# Mutations in a minibinder against a Clonostachys stress-response protein

A phenylalanine just beyond a short strand, flanked along the chain by arginines, marks this site on the water stress and hypersensitive response domain-containing protein from Clonostachys. Mutants of a 65-residue minibinder were each made from the running best and compared with it. All structures and effects described here were predicted by a structural model and, though plausible, have not been verified by experiment.

Target sequence: MQVRKDSAHGSPRAFIFTFLALFLAFHPAMCRPGYGAIPKRDTASSSDQERGISPAATPGQSEAESPIPGLEVSLTQVKTSSSYPPVVTVTVTNRNSFAVTLLTYDSPVDRAALRLGIVLVTPEGAAGPLELPRIQFRRVWPPGPEQLVTLAPGGQTTSEIEFDDVVLDPAQLAGAKVVVKGRWKAVWKMVKEDIGQASLDDPDGNPGAFQGEFQSDELELVV

Starting binder: MLTVTITIDPDTGKATATTDDEGVKPTVRLEDGDRLVVTVKGKEIKIPLSPKDFVIESIEVEIPD

Computed backbone of the complex, before any changes:
Amino acid sequence: MQVRKDSAHGSPRAFIFTFLALFLAFHPAMCRPGYGAIPKRDTASSSDQERGISPAATPGQSEAESPIPGLEVSLTQVKTSSSYPPVVTVTVTNRNSFAVTLLTYDSPVDRAALRLGIVLVTPEGAAGPLELPRIQFRRVWPPGPEQLVTLAPGGQTTSEIEFDDVVLDPAQLAGAKVVVKGRWKAVWKMVKEDIGQASLDDPDGNPGAFQGEFQSDELELVV
Amino acid sequence: MLTVTITIDPDTGKATATTDDEGVKPTVRLEDGDRLVVTVKGKEIKIPLSPKDFVIESIEVEIPD
């Protein structure tokens, strides 16, 4: 019968929130130090003592440690669909040993990912990704429960991207490389029922939510 | 760059489209209750959002050359 379930919605429509502010966190003023950058650990001779040995062997990473490195984003092409348009499944897998909750907005599993500039399509031989039509709009805030996805350890969630767009004709898609790349607006190290309202209302200003980059492996499309 | 603005009536969910270029006449429709399809210059752009997914008066679509 129905192959997919649709958005059977029962919710009221529309919700109001006047500011959606978010953004911007892109200003360089980072609040998290661990990104590759260095560490200006306390004392430089660091290395030994820490141990480089320990990192992996330190059980119980502190609650302050970001869960985002443990979130794997992978792409697979749906092989049994018709030859056009290509369809790619985006899978987010929680490789952490604890549960997480993801906000879908601007994430790899956002339904609008193709229109948000986070799906990069580079035709074979091209120097860089195509420019695709993009949208700007305001989301419902705070997010409703359907925009919060809880993953147990090892758990997964998926979405599909259909590459059916006026700019993406078959000649440009054959052999093209696809990468999903962007930034998580919020990830919590808890099930969604435990997220406090203040953290939902303002994840950037509340220490319970983490932000950070994601990038999938590269997928070559077959058309 | 062409910007198409989609305005959605919060009471009925009806969508209408306008553009910043008077010579271009876009249209928009809601397809299957779960995506918007903008038609402009003979081309269709699919936006997998439905009126229930956002609180806004409008969506702006930036279309490259």

Mutated residues always belong to the binder. Residues numbered above 100 belong to the target, and other target residues are identified as such.

## The paired strand and the loop before it

In the starting design, the binder's sixth strand paired with the target's backbone at Arg134 and Gln136. Lys46Gln/Pro64Ala replaced a fifth-strand lysine that formed a salt bridge with Asp164 and a proline near the C terminus that rested on Glu131, Leu132 and Pro133. Predicted affinity decreased sharply, and the mutant could not be placed reliably on the target. Loss of the charge pair or of the rigid ring could have been responsible.

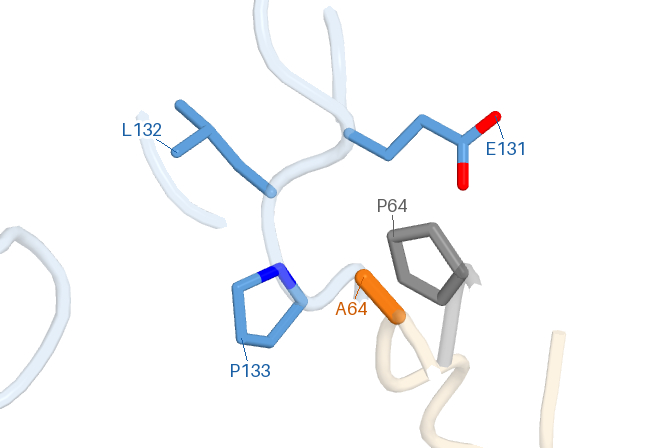
Pro64Ala beside Glu131, Leu132 and Pro133, with the old side chain in gray, the new one in orange and target residues in blue. Dashes in these pictures mark polar contacts in a single prediction; the description keeps to bonds found in a majority of the models.

Val55Ala shortened a residue in the loop before the sixth strand. The valine had lain against Val140 and made a backbone hydrogen bond with Arg138. Computed binding went down steeply, again without a dependable pose. Alanine may have offered too little surface to settle this loop.

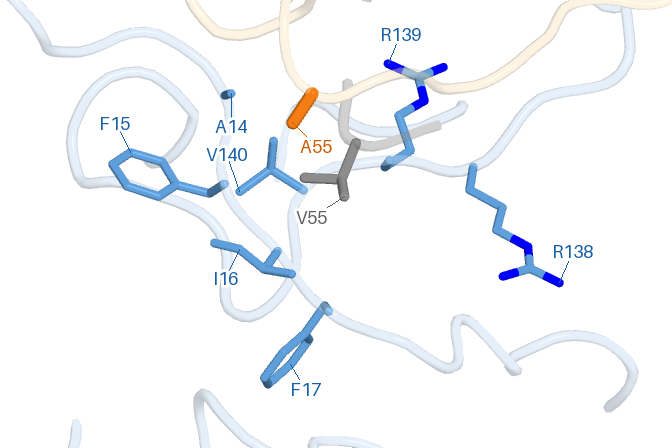
Val55Ala laid onto the earlier pose, near Arg138, Arg139, Val140 and the target's Ala14 to Phe17.

Asp53Glu/Glu60Ile changed a loop aspartate that only grazed Arg111, Arg139 and Val140, and a strand glutamate whose backbone bonded to Gln136. Predicted affinity increased, and this mutant became the running best. In a shifted pose, Glu53 formed salt bridges with Arg111 and Arg139, packed against Tyr105 and Gln147, and bonded to the backbone of Val140. Ile60 kept the strand pairing. The extra methylene probably brought the carboxylate within reach of the arginines, although neither mutation was tested alone.

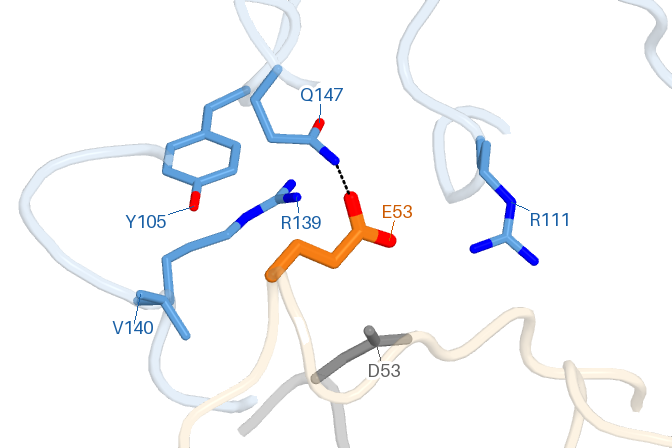
Asp53Glu among Tyr105, Arg111, Arg139, Val140 and Gln147, with the old binder laid onto the new pose.

## The fifth strand and the outer surface

Ile45Phe/Pro64Ala altered an isoleucine nestled against Arg115, Pro133 and Val167, together with the proline on Glu131 to Pro133. Predicted binding was weaker. Phe45 retained only Pro133, and Ala64 only Glu131. The binder moved, gaining packing through Ile60 and Ile63 but losing the Asp34 salt bridge to Arg111 and the Val61 contact with Ile135. Both original side chains seemed to fit their surfaces better.

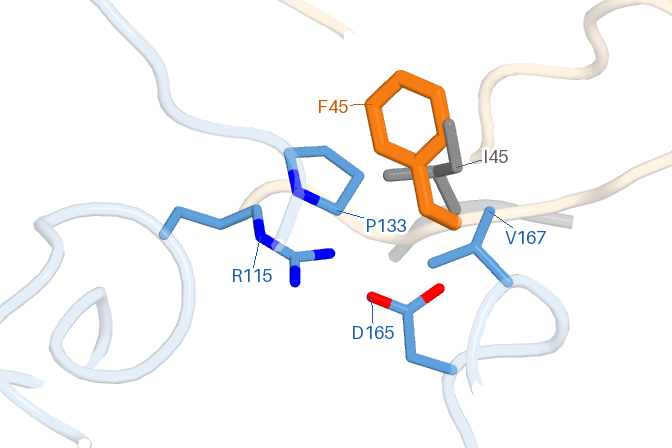
Ile45Phe with Arg115, Pro133, Asp165 and Val167.

Thr3Ile changed a first-strand residue that had no persistent contact with the target. Predicted affinity stayed about level. The isoleucine was likewise out of contact, and the mutation was not kept.

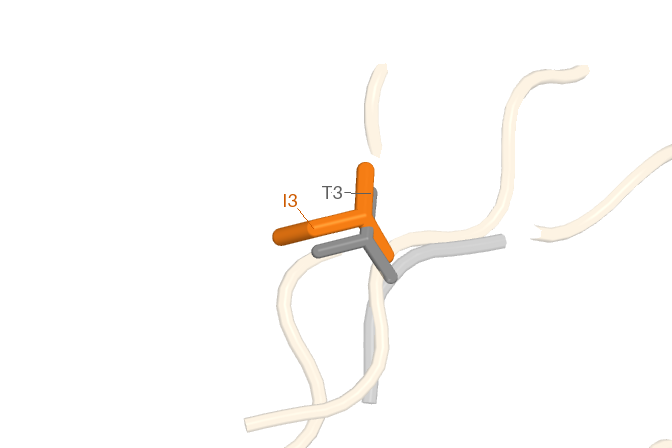
Thr3Ile, with no target residue near enough to draw.

Glu44Ala removed a fifth-strand carboxylate that just brushed Asp165 and Val166. Computed binding hardly changed, and the running best stood. The pose shifted, but alanine made the same glancing contacts, suggesting that this side chain contributed little.

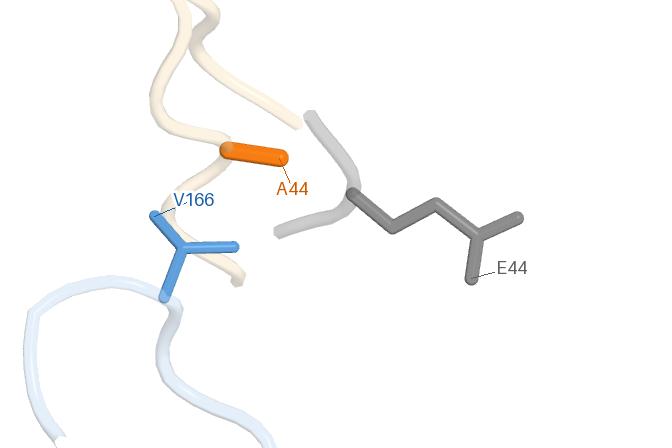
Glu44Ala next to Val166.

Thr7His replaced another first-strand threonine that lay clear of the target. Predicted binding was essentially unaltered. Histidine found no steady partner either and was not carried forward.

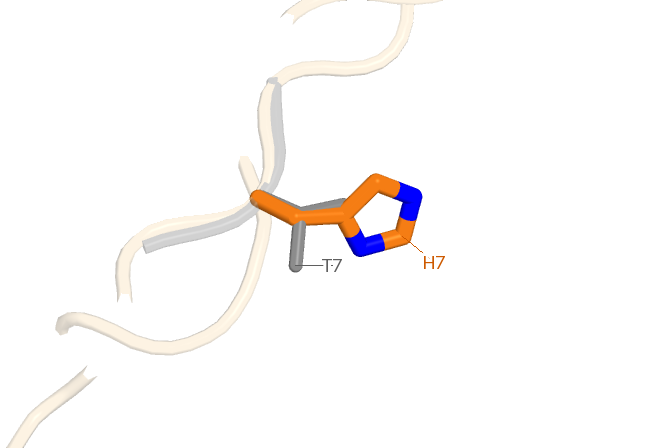
Thr7His, with the old binder laid onto the new pose and no target residue in range.

## Around Phe137 and Arg138

Glu44Arg/Val55Phe/Ile60Val changed the glutamate near Asp165 and Val166, the valine that packed on Arg138 and Val140 and bonded to the Arg138 backbone, and the isoleucine paired with Gln136. Predicted affinity was much the same, so none was adopted. Arg44 remained peripheral, and Val60 kept the backbone bond, which needs no particular side chain. Phe55 gave up the valine's contacts for the target's Phe19, while Glu53 lost its bridge to Arg111. The aromatic packing may have offset these losses.

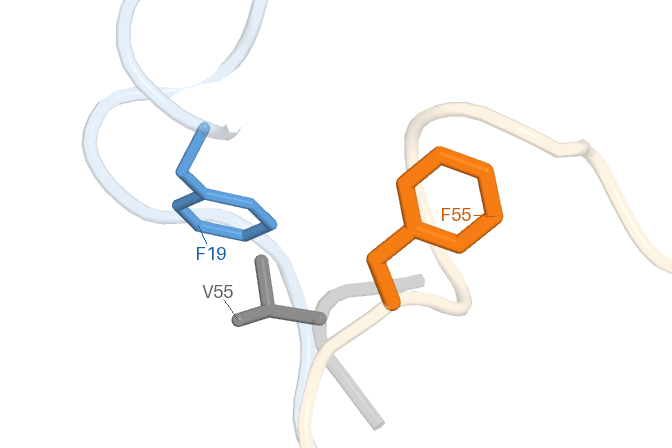
Val55Phe with the target's Phe19, the old binder laid onto the new pose.

Pro10Lys/Phe54Met/Glu62Arg replaced a loop proline without target contacts, a phenylalanine resting on Phe137, and a strand glutamate that bonded to the Arg134 backbone and both packed against and hydrogen-bonded to Gln136. Computed binding went up, and all three mutations entered the running best. The pose shifted, and Lys10 reached the target's Leu24. Met54 still covered Phe137, as a flexible nonpolar chain can, and Arg62 preserved the hydrogen bonds despite its reversed charge. The gain could not be assigned to any one mutation.

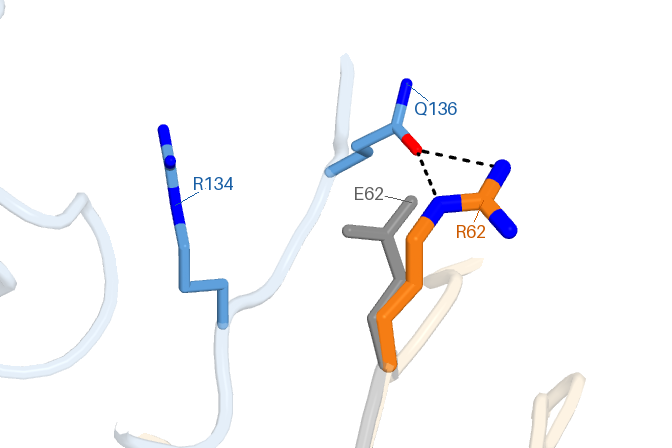
Glu62Arg beside Arg134 and Gln136, with the old binder laid onto the new pose.

## The acidic loop and the Ile135 surface

Glu44Leu/Lys46Met/Ile56Phe made hydrophobic replacements for the peripheral glutamate, the lysine bridged to Asp164, and a loop isoleucine that skimmed the target's Leu20 and Phe23. Predicted binding was far weaker. Leu44 packed on Val166 and Phe56 on Phe137, and in the altered pose Glu57 and Ser58 bonded to the Arg138 backbone. However, Met46 could not form the salt bridge, Lys43 left Val166, and Ile45 left Arg115. The added contacts apparently did not make up for the loosened fifth strand.

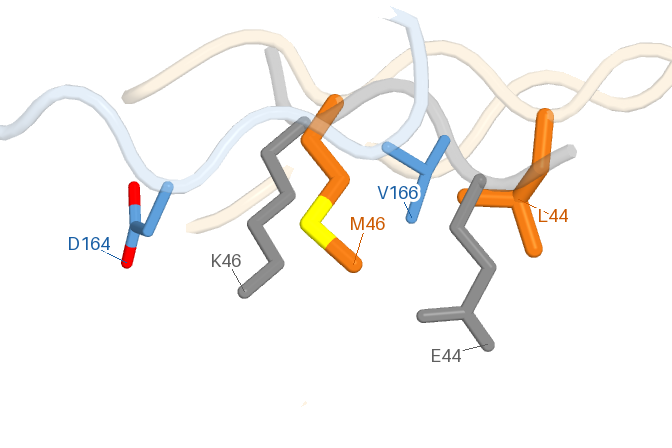
Lys46Met and Glu44Leu with Asp164 and Val166.

Arg29His/Pro48Asp/Pro64Leu changed a third-strand arginine away from the target, a fifth-strand proline seated on Arg111 and Ala112, and the proline on Glu131 to Pro133. Predicted affinity was much lower. Neither His29 nor Asp48 held a contact, and Leu64 touched only Glu131. As the binder shifted, Lys43, Ile45 and Val61 lost packing on Val166, Arg115 and Ile135, respectively. The prolines probably supplied both compact surfaces and a fixed backbone shape.

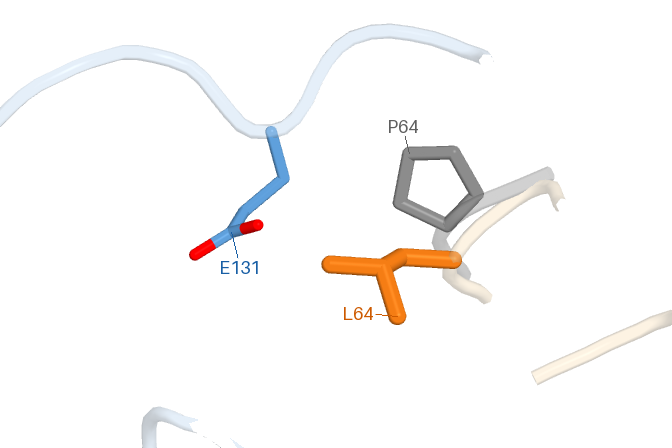
Pro64Leu near Glu131, with the old binder laid onto the new pose.

Ile45Tyr/Lys46Asn/Leu49Asp replaced the isoleucine on Arg115 and Pro133, the lysine paired with Asp164, and a loop leucine in slight contact with Arg111. The combination was predicted to weaken binding severely, and no trustworthy pose emerged. As in earlier mutants, an aromatic ring at 45 or a missing charge at 46 may have disturbed this strand, but the aspartate could also have contributed.

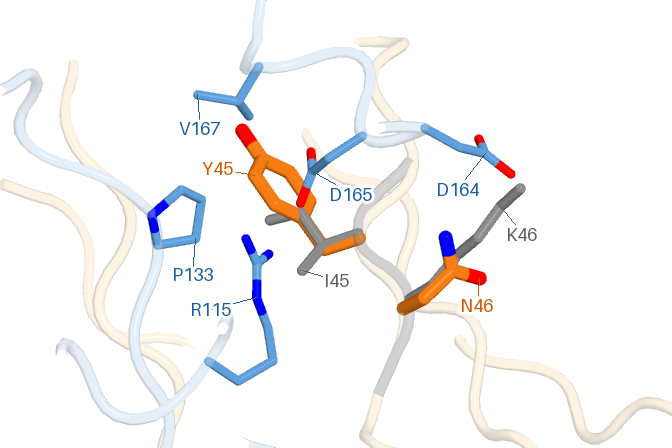
Ile45Tyr and Lys46Asn laid onto the earlier pose, with Arg115, Pro133, Asp164, Asp165 and Val167.

Arg35Phe/Ile47Val/Val61Glu altered a fourth-strand arginine at the fringe of Glu162 and two aliphatic residues that met Ile135 from the fifth and sixth strands. Computed binding went down by a wide margin. Phe35 had no steady contact. Val47 and Glu61 still touched Ile135, but the pose changed and the Lys43–Val166 and Ile45–Arg115 contacts disappeared. Placing a carboxylate against a nonpolar side chain was a likely cost, perhaps compounded by the smaller residue at 47.

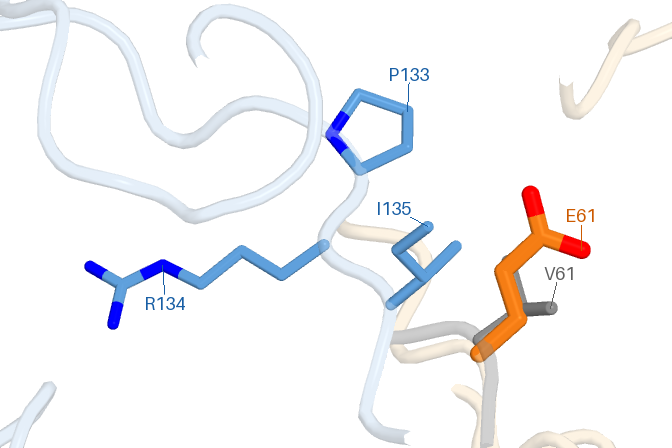
Val61Glu with Pro133, Arg134 and Ile135, the old binder laid onto the new pose.

## The loop and the start of the sixth strand

Ser58Arg lengthened a sixth-strand residue that lay only loosely against Gln136 and Phe137. Predicted binding was stronger, and the mutation joined the running best. Arginine touched the same residues just as lightly, so direct contacts did not explain the gain.

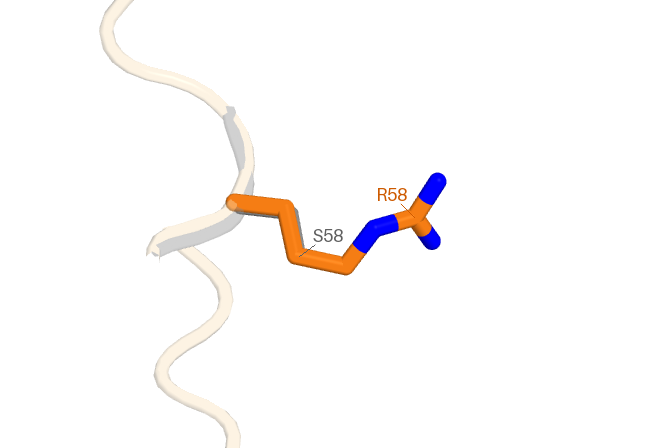
Ser58Arg, with the old binder laid onto the new pose and no target residue close enough to show.

Val55His replaced the valine that packed on Arg138 and Val140 and bonded to the Arg138 backbone. Predicted affinity remained about the same, and valine was retained. In a shifted pose His55 kept only Val140, and Glu57 lost a salt bridge with Arg138. The tolerance of histidine and phenylalanine suggested that bulk mattered here more than the backbone bond, although alanine had been tested in an earlier design.

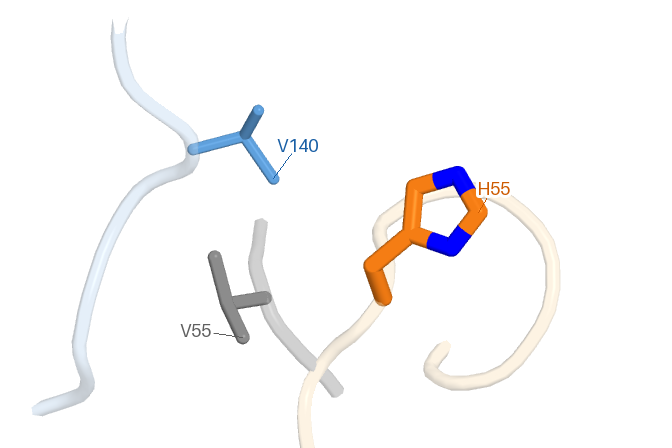
Val55His against Val140, with the old binder laid onto the new pose.

Asp20Arg/Glu53Arg/Arg58Tyr changed a loop aspartate with no target contact, the glutamate engaged with Tyr105, Arg139, Val140 and Gln147, and the arginine near Gln136 and Phe137. Predicted affinity decreased. Arg20 stayed clear of the target and Tyr58 remained marginal. Arg53 lost the glutamate's contacts and sat near the like-charged Arg111. The shifted binder gained a hydrogen bond between Asp34 and Arg111 but lost the Lys52–Glu146 salt bridge, the Met54 packing on Phe137 and the Val55 bond to Arg138. Repulsion at 53 plausibly helped to unseat the loop.

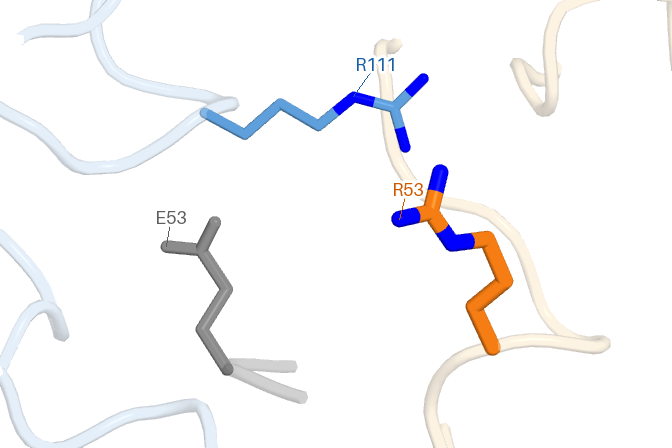
Glu53Arg near Arg111, with the old binder laid onto the new pose.

Asp20Thr/Arg58Thr replaced the same distant aspartate and lightly touching arginine. Predicted affinity was far lower. Neither threonine altered the local contacts, but the pose moved. Asp34 bonded to Arg111 and Ile63 packed on Pro133, while the Lys52–Glu146 and Glu57–Arg138 salt bridges broke. The effect appeared indirect, and the contacts at the mutated positions did not account for its size.

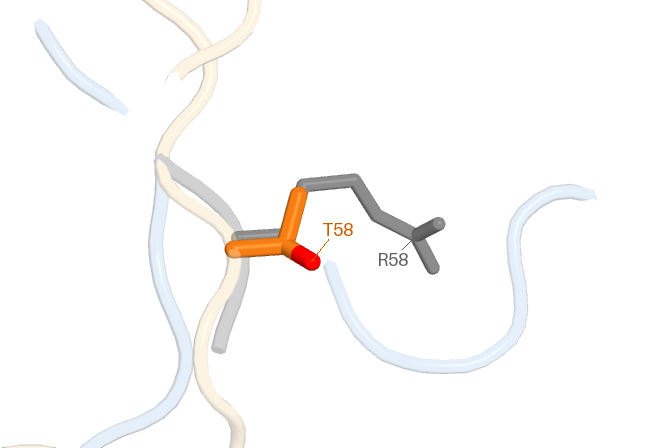
Arg58Thr, with no target residue within drawing distance.

Asp20Lys/Pro48Trp combined a charge reversal at the noncontacting aspartate with replacement of the proline on Arg111 and Ala112. This pair was predicted to weaken binding. Lys20 made no steady contact, and Trp48 kept Arg111 but lost Ala112. In the new pose Asp34 formed a salt bridge with Arg111, while Lys52 and Glu57 again lost theirs. Tryptophan may have been too large, but every mutant lacking Asp20 also lost the Lys52 bridge, so that position could have mattered too.

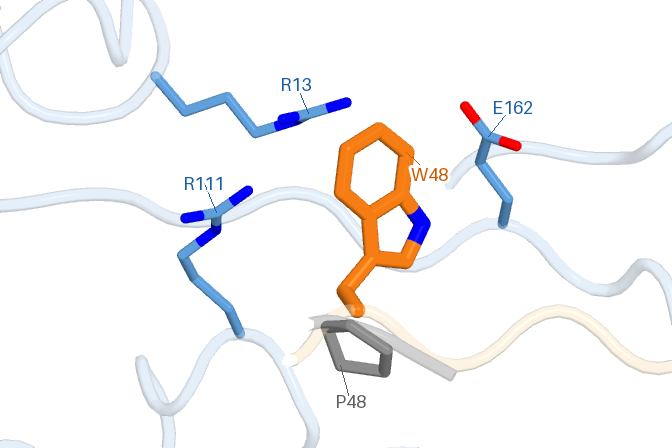
Pro48Trp with the target's Arg13, Arg111 and Glu162, the old binder laid onto the new pose.

## The whole interface

The best design carried Pro10Lys/Asp53Glu/Phe54Met/Ser58Arg/Glu60Ile/Glu62Arg. Its predicted affinity was much higher than that of the starting binder, and its interface was modelled with confidence.

Best binder: MLTVTITIDKDTGKATATTDDEGVKPTVRLEDGDRLVVTVKGKEIKIPLSPKEMVIERIIVRIPD

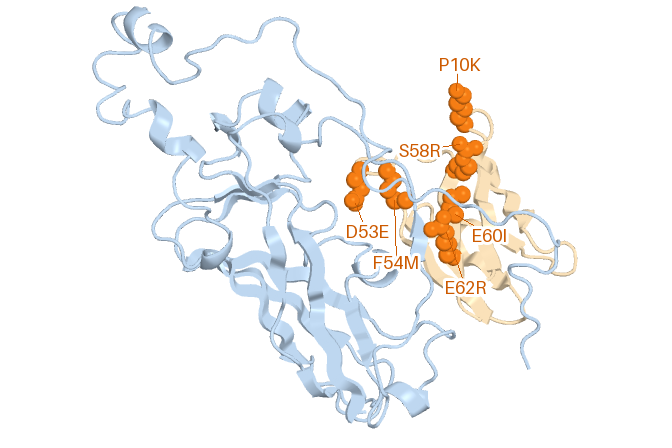
The final complex, with the target in pale blue, the binder in pale orange and side chains that differ from the start as orange spheres.

The predictions favored a binder strand paired with Arg134 and Gln136 through positions 62 and 60, where the side chains could vary. Beside it, Ile135 was best met by aliphatic residues at 47, 59 and 61, and Phe137 by a nonpolar residue at 54. The fifth strand did best with Lys43 on Val166, Ile45 on Arg115 and Pro133, a positive charge at 46 for Asp164, and Pro48 on Arg111 and Ala112. Pro64 suited the Glu131 to Pro133 stretch.

In the loop, the predictions favored a long acidic side chain at 53 reaching Arg139, a residue larger than alanine at 55, and salt bridges from Lys52 to Glu146 and Glu57 to Arg138. Arginine was preferred at 58 for reasons the contacts did not reveal, while positions 3, 7 and 44 tolerated change. Though mostly tested in combination, the changes to avoid were aromatic rings at 45, an uncharged residue at 46, a positive charge at 53, a carboxylate against Ile135, and replacement of Pro48, Pro64 or possibly Asp20.